# Nanobody mutants against a CheW-like protein

The target is a CheW-like domain-containing protein from Nitrospirota, possibly a single domain of it: MLFFSVGGIKLAARTEDVGGISPWVPSIPVPSRTPFVQAMLKRDNLVMPVYDLATRLNCQPLGEPLLCLTARHLDGPMAICIDAEVPTLETVDAAAIRQTGRGDIETLGSITIGGNDVAIVALQRLGQIRQDVARH

The starting nanobody, numbered sequentially along its chain: QVQLQESGGGLVQAGGSLRLSCAASGSISNFISMGWYRQAPGKQRELVAVILFDYIKYADSVKGRFTISRDNAKNTVYLQMDSLRPEDTAVYYCNARRQAGGLREYWGQGTQVTVSS

Co-folded model of the target and the binder:
């Protein structure tokens, strides 16, 4: 698991769903039909959409310099601005993963760390409409 | 299997320089992090420097004196140590992590760095 934070909110993601960690670079606003996708950025000859996870969580990224998490999204690489706090890599037993997550974002479950639940963000599915279909 | 081999340690006078190298064996090139830790006698192992994907982090005690770099073609990570101090004396360990059906962690055997006053 990769552990990171957005606006001080502790989050996790499966390491296989992460394509990179790098310093944040300025993004270019673009017209978009997709909620929370209002910008693009270029990194290493790759142009990718920016998913504004902080706004979706009603917070702002914290610290300087901010970091870029590149997600291996189902629709292609996607950039997410995350806090300056350096992400950590930890091995987590499958039995420690709970099926409950956050109601405000797409999750794969949660992990309890230090008495706190940390949501596992479904990086591959962020912002996808399939979320409403899966409720059935 | 992946094996990590450190080299470049030794005895050096204070103010001197050393360059550590750590080469990963085999044809595997998908490490998500590579870095250096150190352990002085009677102390806990501590982070010195790490490359996590494209991000570099240093321990505060070595910022401005040590430089980590990576050659992906050679699966090798380097630690350039300048302005060495006696308190940098420790065994330096290479560490690497990769995703292969789960997070896999590898450690080298360590190389001794001794800084004399």
């Amino acid at each position: 698991m990769l552990f990171f934070s957005v606006g001080g909110i502790k989050l996790a993601a499966r390491t296989e769903d992460v394509g990179g960690i790098s310093p944040w670079v300025p993004s270019i606003p673009v017209p978009s039909r997709t909620p929370f996708v209002q910008a693009m950025l270029k990194r290493d000859n790759l142009v990718m959409p920016v998913y504004d996870l902080a706004t979706r969580l009603n917070c702002q990224p914290l610290g300087e310099p901010l970091l870029c998490l590149t997600a291996r999204h189902l629709d292609g690489p996607m950039a997410i601005c995350i806090d300056a706090e350096v992400p950590t890599l930890e091995t987590v037993d499958a039995a420690a993963i709970r099926q409950t997550g956050r109601g405000d974002i797409e999750t794969l479950g949660s992990i309890t760390i230090g008495g706190n639940d940390v949501a596992i963000v479904a990086l591959q599915r962020l912002g996808q409409i399939r979320q409403d279909v899966a409720r059935h | 299997q992946v094996q990590l081999q450190e080299s470049g340690g030794g005895l050096v006078q204070a103010g001197g320089s050393l360059r550590l190298s750590c080469a990963a064996s085999g044809s595997i090139s998908n490490f998500i992090s590579m870095g250096w830790y150190r352990q002085a006698p009677g102390k806990q192992r501590e982070l010195v420097a790490v490359i996590l994907f494209d991000y570099i982090k240093y321990a505060d005690s070595v910022k401005g004196r040590f430089t980590i770099s990576r050659d992906n073609a050679k699966n090798t990570v380097y630690l350039q140590m300048d302005s060495l101090r006696p308190e940098d004396t420790a065994v330096y360990y290479c560490n690497a992590r990769r995703q292969a059906g789960g997070l896999r962690e590898y450690w080298g055997q360590g190389t001794q760095v001794t800084v004399s006053s």

All structures and effects on binding here come from computational prediction, not from measurement.

## Leu103→Pro

What happens when proline replaces Leu103 in the binder's CDR3?

Predicted affinity decreases, and the starting sequence remains the working design. Leucine rests against the target's Leu89 and Glu90, whereas the mutant cannot be placed reliably. Proline has less reach and restricts the backbone, either of which could disturb the loop.

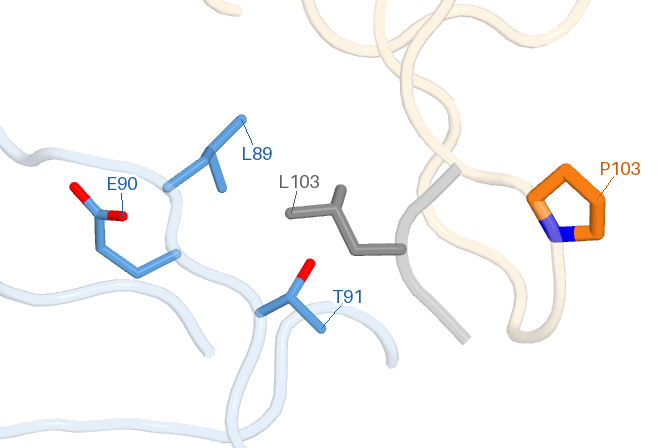
Leu103→Pro laid onto the earlier pose near Leu89, Glu90 and Thr91, with the old side chain gray, the new one orange and target residues blue. Only one of the repeated predictions is pictured each time, with dashes for its possible hydrogen bonds; only those that persist from model to model count as bonds in the text.

## Met34→Leu

Does exchanging Met34 for leucine in CDR1 affect binding?

Predicted binding is improved, and the mutant becomes the working design. Neither side chain makes a steady contact with the target, so the contacts do not explain the gain. An indirect effect on the nanobody's own packing is possible.

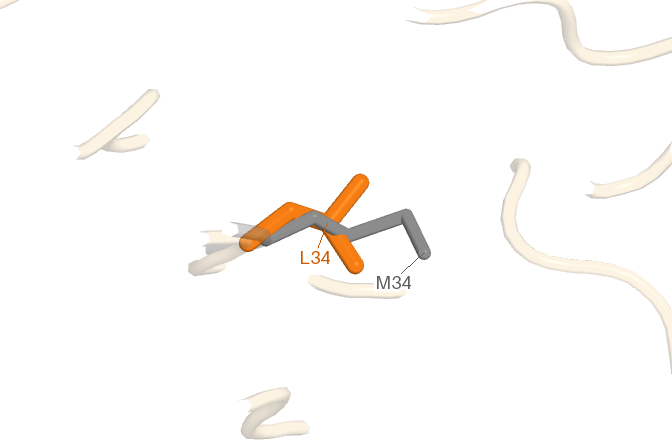
Met34→Leu, with no target residue close enough to be drawn.

## Arg97→Phe

How does the binder fare with an aromatic ring in place of CDR3's Arg97?

The change is expected to enhance affinity, and it joins Leu34 in the working design. Arginine lies against the target's Leu89 and hydrogen-bonds to its backbone. Phenylalanine gives up that bond but keeps the side-chain contact, and its nonpolar face plausibly suits leucine better.

Elsewhere in the loop, Gln99 gains a hydrogen bond to the target's Thr15, and Leu103 now meets Thr15 and Thr91. Part of the benefit may therefore come from how CDR3 settles as a whole.

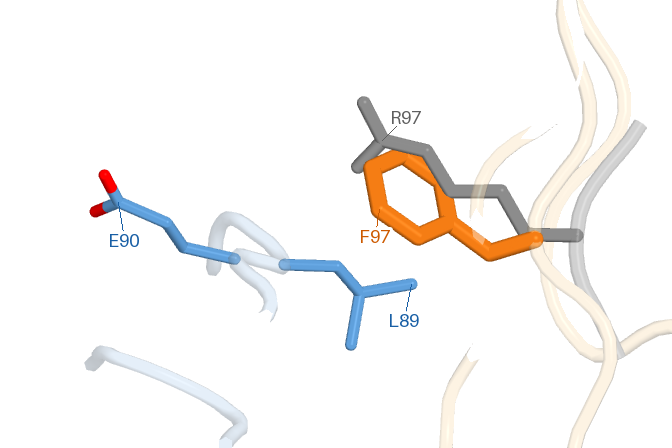
Arg97→Phe beside target residues Leu89 and Glu90.

## Tyr55→Ala

What follows from trimming Tyr55 in CDR2 to alanine?

This mutant is less likely to bind, by the model, and is set aside. Tyrosine covers a largely nonpolar target patch formed by Ile21, Ser22, Pro23, Leu67 and Val86. With alanine the binder adopts a different pose, in which position 55 touches Pro65 instead. The broad ring probably helps fix the binder's orientation.

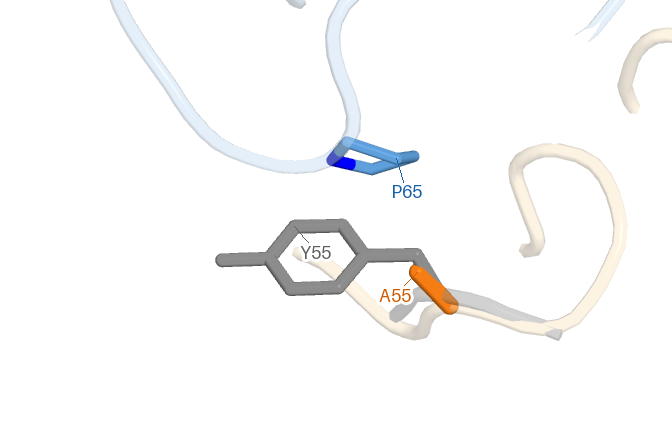
Tyr55→Ala near the target's Pro65, with the old binder laid onto the new pose.

## Gln99→Trp

What is the effect of tryptophan at position 99 of CDR3?

Predicted affinity decreases sharply, so Gln99 stays. Glutamine hydrogen-bonds to the target's Thr15, while tryptophan leans on Glu16 without forming that bond. The binder's Leu103 also loses touch with Thr15. A bulky ring seems a poor substitute for a flexible amide at this polar, helical spot.

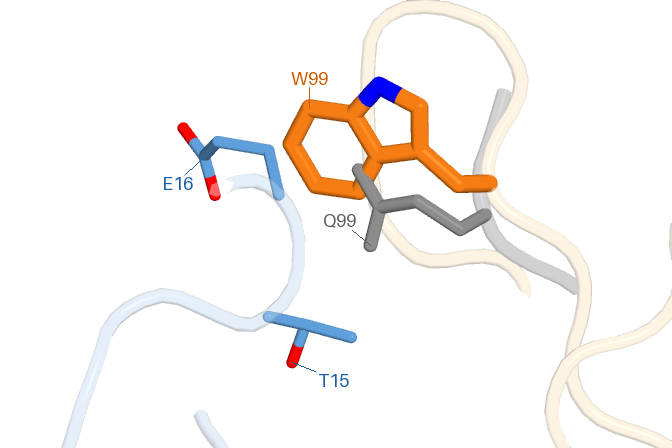
Gln99→Trp beside target residues Thr15 and Glu16.

## Leu103→Ile

Does it matter which of these two isomers occupies position 103?

Predicted binding is reduced with isoleucine, and the working design keeps leucine. Both reach the target's Leu89 and Thr91, but only leucine also reaches Thr15. Since size and hydrophobicity are nearly identical, shape is the likely cause: isoleucine branches closer to the backbone.

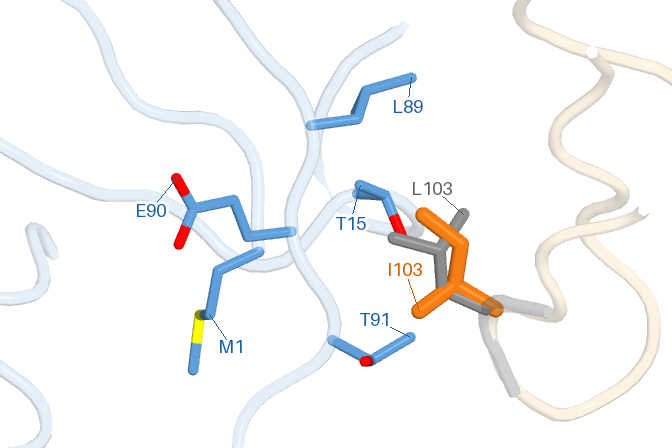
Leu103→Ile among target residues Met1, Thr15, Leu89, Glu90 and Thr91.

## Lys57→Leu

CDR2's Lys57 becomes leucine. How does the model respond?

The change is predicted to be severely damaging and is not kept. Lysine lies against the target's Val86, presumably through the hydrocarbon part of its side chain. Leucine might seem a natural partner for valine, yet the mutant has no dependable pose. Lysine's length or charged tip may matter, though this contact alone does not account for so large a loss.

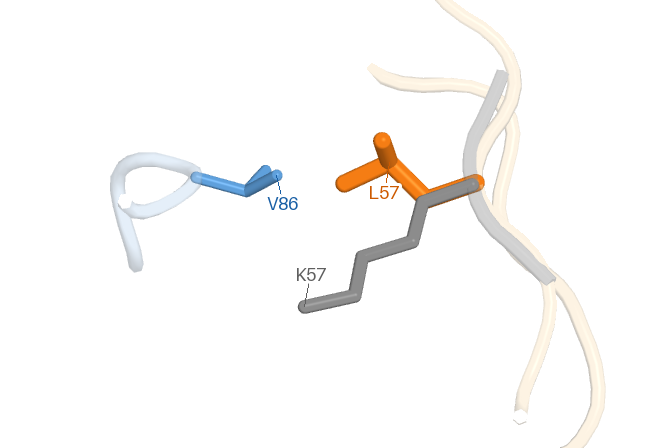
Lys57→Leu laid onto the earlier pose, next to the target's Val86.

## Phe53→Leu

How does leucine compare with phenylalanine at position 53 of CDR2?

Leucine is expected to reduce affinity, so Phe53 is retained. The ring spans the target's Val18, Gly19, Gly20 and Ile21, whereas leucine covers only Gly20 and Ile21. Glycines leave the backbone exposed, offering a surface that a flat ring can probably cover more fully than a branched chain.

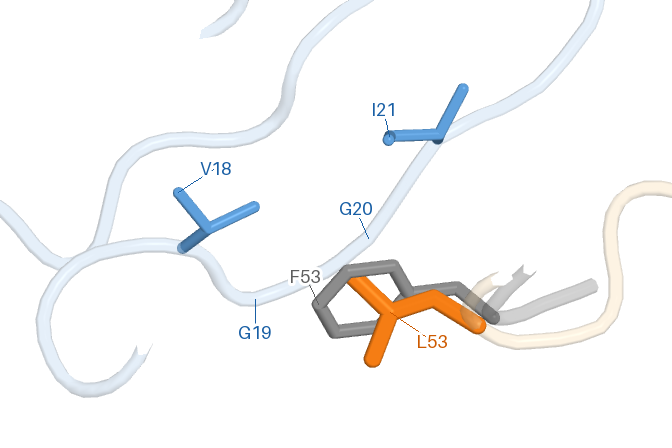
Phe53→Leu beside the target's Val18, Gly19, Gly20 and Ile21.

## Leu52→Val

What does shortening CDR2's Leu52 to valine do?

Predicted affinity decreases, leaving the working design as it is. Leucine nestles among the target's Ile21, Pro87 and Leu89. Valine only grazes Ile21, Val86 and Pro87 and no longer reaches Leu89. It is nonpolar like its surroundings, but apparently too short to fill the space.

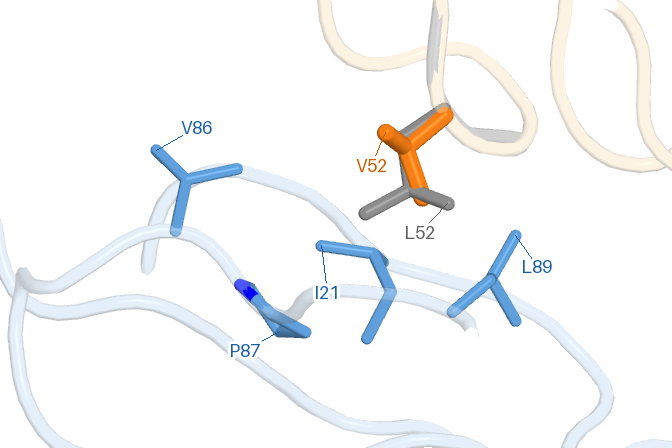
Leu52→Val near target residues Ile21, Val86, Pro87 and Leu89.

## Phe97→Asp

What results from putting a small, acidic residue at position 97?

The mutant is far less likely to bind, by the model, and Phe97 stays. Aspartate still touches the target's Leu89, but sets a charge against a nonpolar side chain, which is probably costly. The binder's Gln99 shifts its hydrogen bond to the backbone of the target's Thr15, and Leu103 loses contact with that threonine. A backbone hydrogen bond gained between the binder's Asp54 and the target's Ile21 does not make up the difference.

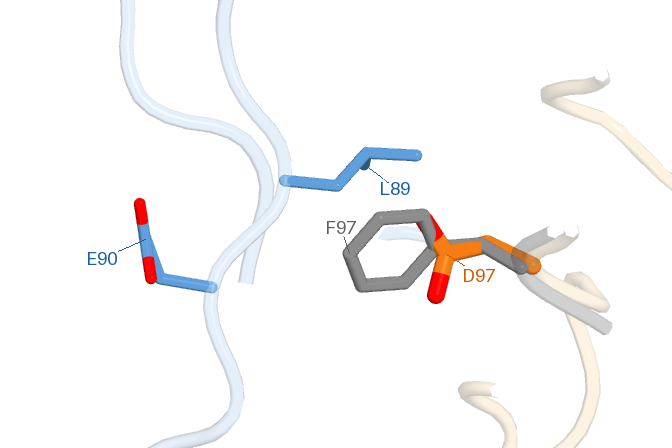
Phe97→Asp beside target residues Leu89 and Glu90.

## Leu52→Gln

How does glutamine, similar to leucine in size, perform at position 52?

Predicted binding is greatly reduced, and the change is dropped. Leucine's contacts with the target's Ile21, Pro87 and Leu89 give way to an uncertain arrangement of the two chains. These nonpolar side chains offer an amide no hydrogen-bonding partner. Together with the valine mutant, this suggests that the site needs both reach and hydrophobicity.

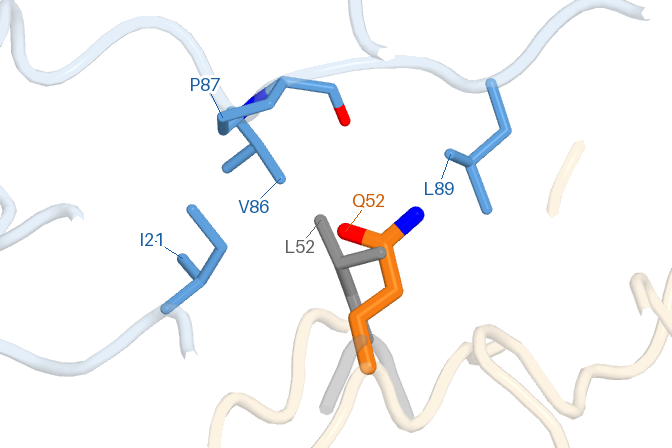
Leu52→Gln laid onto the earlier pose, near the target's Ile21, Val86, Pro87 and Leu89.

## Phe53→Ile

What happens with isoleucine at position 53?

Predicted affinity falls steeply, so the working design keeps its phenylalanine. The model finds no convincing placement for the mutant, and thus no counterpart to the ring's contacts from Val18 to Ile21 of the target. Isoleucine fares worse than leucine, perhaps because branching next to the backbone makes it still harder to lie flat over the glycines.

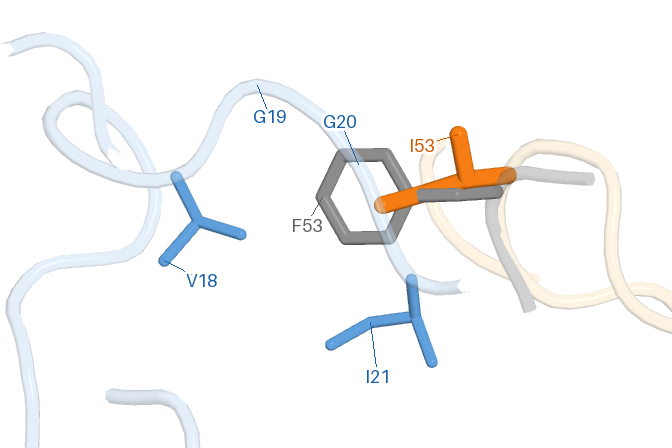
Phe53→Ile laid onto the earlier pose, beside the target's Val18, Gly19, Gly20 and Ile21.

## Phe53→Lys

And if position 53 carries a long, positively charged side chain?

Lysine is expected to reduce affinity greatly and is not adopted. Again the complex is too uncertain for new contacts to be read. A flexible, charged chain is probably a poor cover for the target's uncharged Val18 to Ile21 stretch. Every substitute tested here lacks the flat ring, which points to its importance.

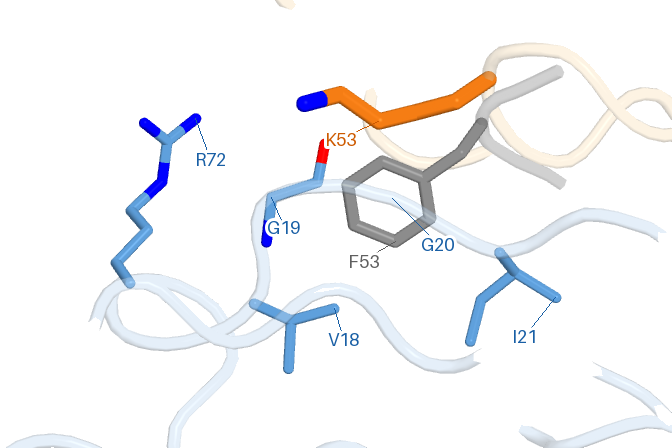
Phe53→Lys laid onto the earlier pose, with target residues Val18, Gly19, Gly20, Ile21 and Arg72.

## Lys57→Thr

What is the effect of a short, polar side chain at position 57?

Threonine is predicted to be highly damaging, and Lys57 remains. Lysine reaches the target's Val86, but this mutant cannot be positioned with confidence. Both threonine and leucine are shorter than lysine and uncharged, so these mutants cannot tell us whether length or charge matters more.

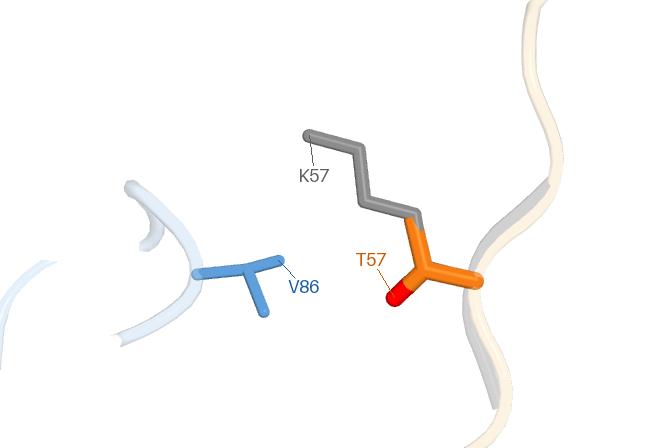
Lys57→Thr laid onto the earlier pose, next to the target's Val86.

## Phe97→Ile

How does an aliphatic side chain compare with the ring at position 97?

Predicted binding is much reduced, and the mutant is discarded. Isoleucine keeps the contact with the target's Leu89, but the binder's Gln99 loses its hydrogen bond to Thr15, and Leu103 trades the target's Thr91 for Glu90. The binder's Asp54 and Tyr55 gain backbone hydrogen bonds to Ile21 without offsetting the loss.

Every residue tested at position 97 touches Leu89, so that contact alone is not enough. The ring's size and shape may be what holds the rest of CDR3 in place.

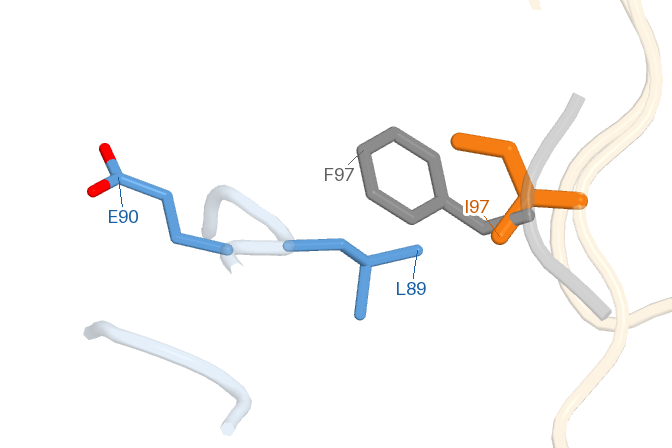
Phe97→Ile beside target residues Leu89 and Glu90.

## Gln99→Tyr

What does tyrosine, a ring bearing a hydroxyl, do at position 99?

Predicted affinity decreases markedly, so glutamine is kept. Like tryptophan, tyrosine rests against the target's Glu16 instead of hydrogen-bonding to Thr15, and the binder's Leu103 again loses its Thr15 contact. The shared pattern suggests that large rings here draw the loop away from that threonine.

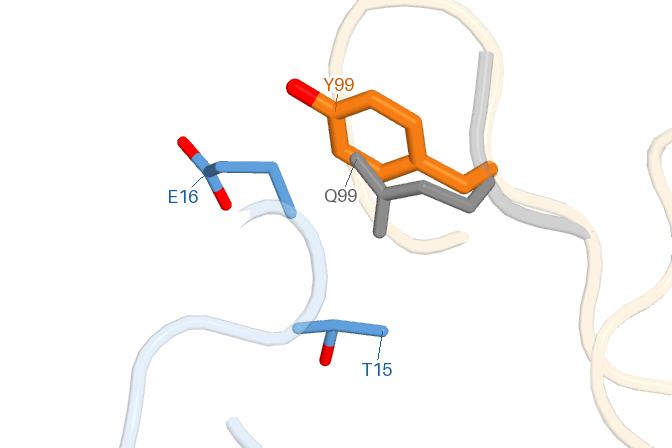
Gln99→Tyr beside target residues Thr15 and Glu16.

## Met34→Leu/Arg97→Phe

The best design overall carries Met34→Leu/Arg97→Phe. Its predicted binding is greatly improved over the start, although the modelled interface is only moderately confident.

Its sequence is: QVQLQESGGGLVQAGGSLRLSCAASGSISNFISLGWYRQAPGKQRELVAVILFDYIKYADSVKGRFTISRDNAKNTVYLQMDSLRPEDTAVYYCNAFRQAGGLREYWGQGTQVTVSS

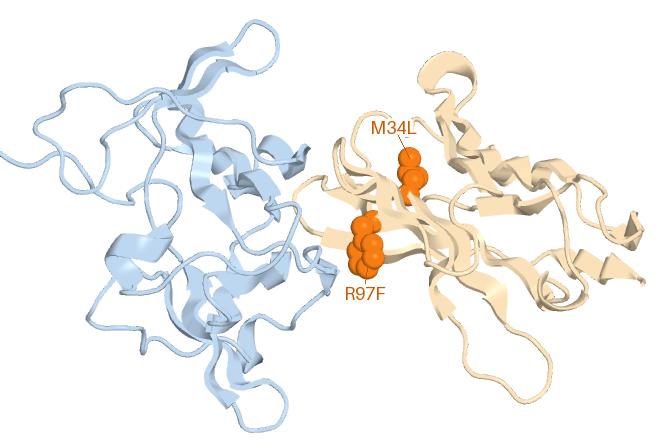
The whole final complex, with the target pale blue, the binder pale orange and the changed side chains, Leu34 and Phe97, as orange spheres.

## What this target wants from a binder

In CDR2, the predictions favor close coverage of a mostly nonpolar surface. Position 53 calls for a flat ring over the target's Val18 to Ile21, and position 55 for a broad side chain such as tyrosine across Ile21, Ser22, Pro23, Leu67 and Val86. Leucine at 52 fills the space among Ile21, Pro87 and Leu89, and lysine is preferred at 57, beside Val86.

In CDR3, they favor phenylalanine at 97 against the target's Leu89, glutamine at 99 to hydrogen-bond with Thr15, and leucine at 103 to span Thr15, Leu89 and Thr91. CDR1's Ile32 also touches Thr15 and Leu89 but was never varied. Leucine is favored over methionine at 34, despite making no steady target contact.

The predictions argue against removing the rings at 53, 55 or 97, shortening 52 or making it polar, putting leucine or threonine at 57, bulky aromatics at 99, and proline or isoleucine at 103. Hydrophobicity alone appears insufficient, since even similar nonpolar side chains lower predicted affinity when their shape differs.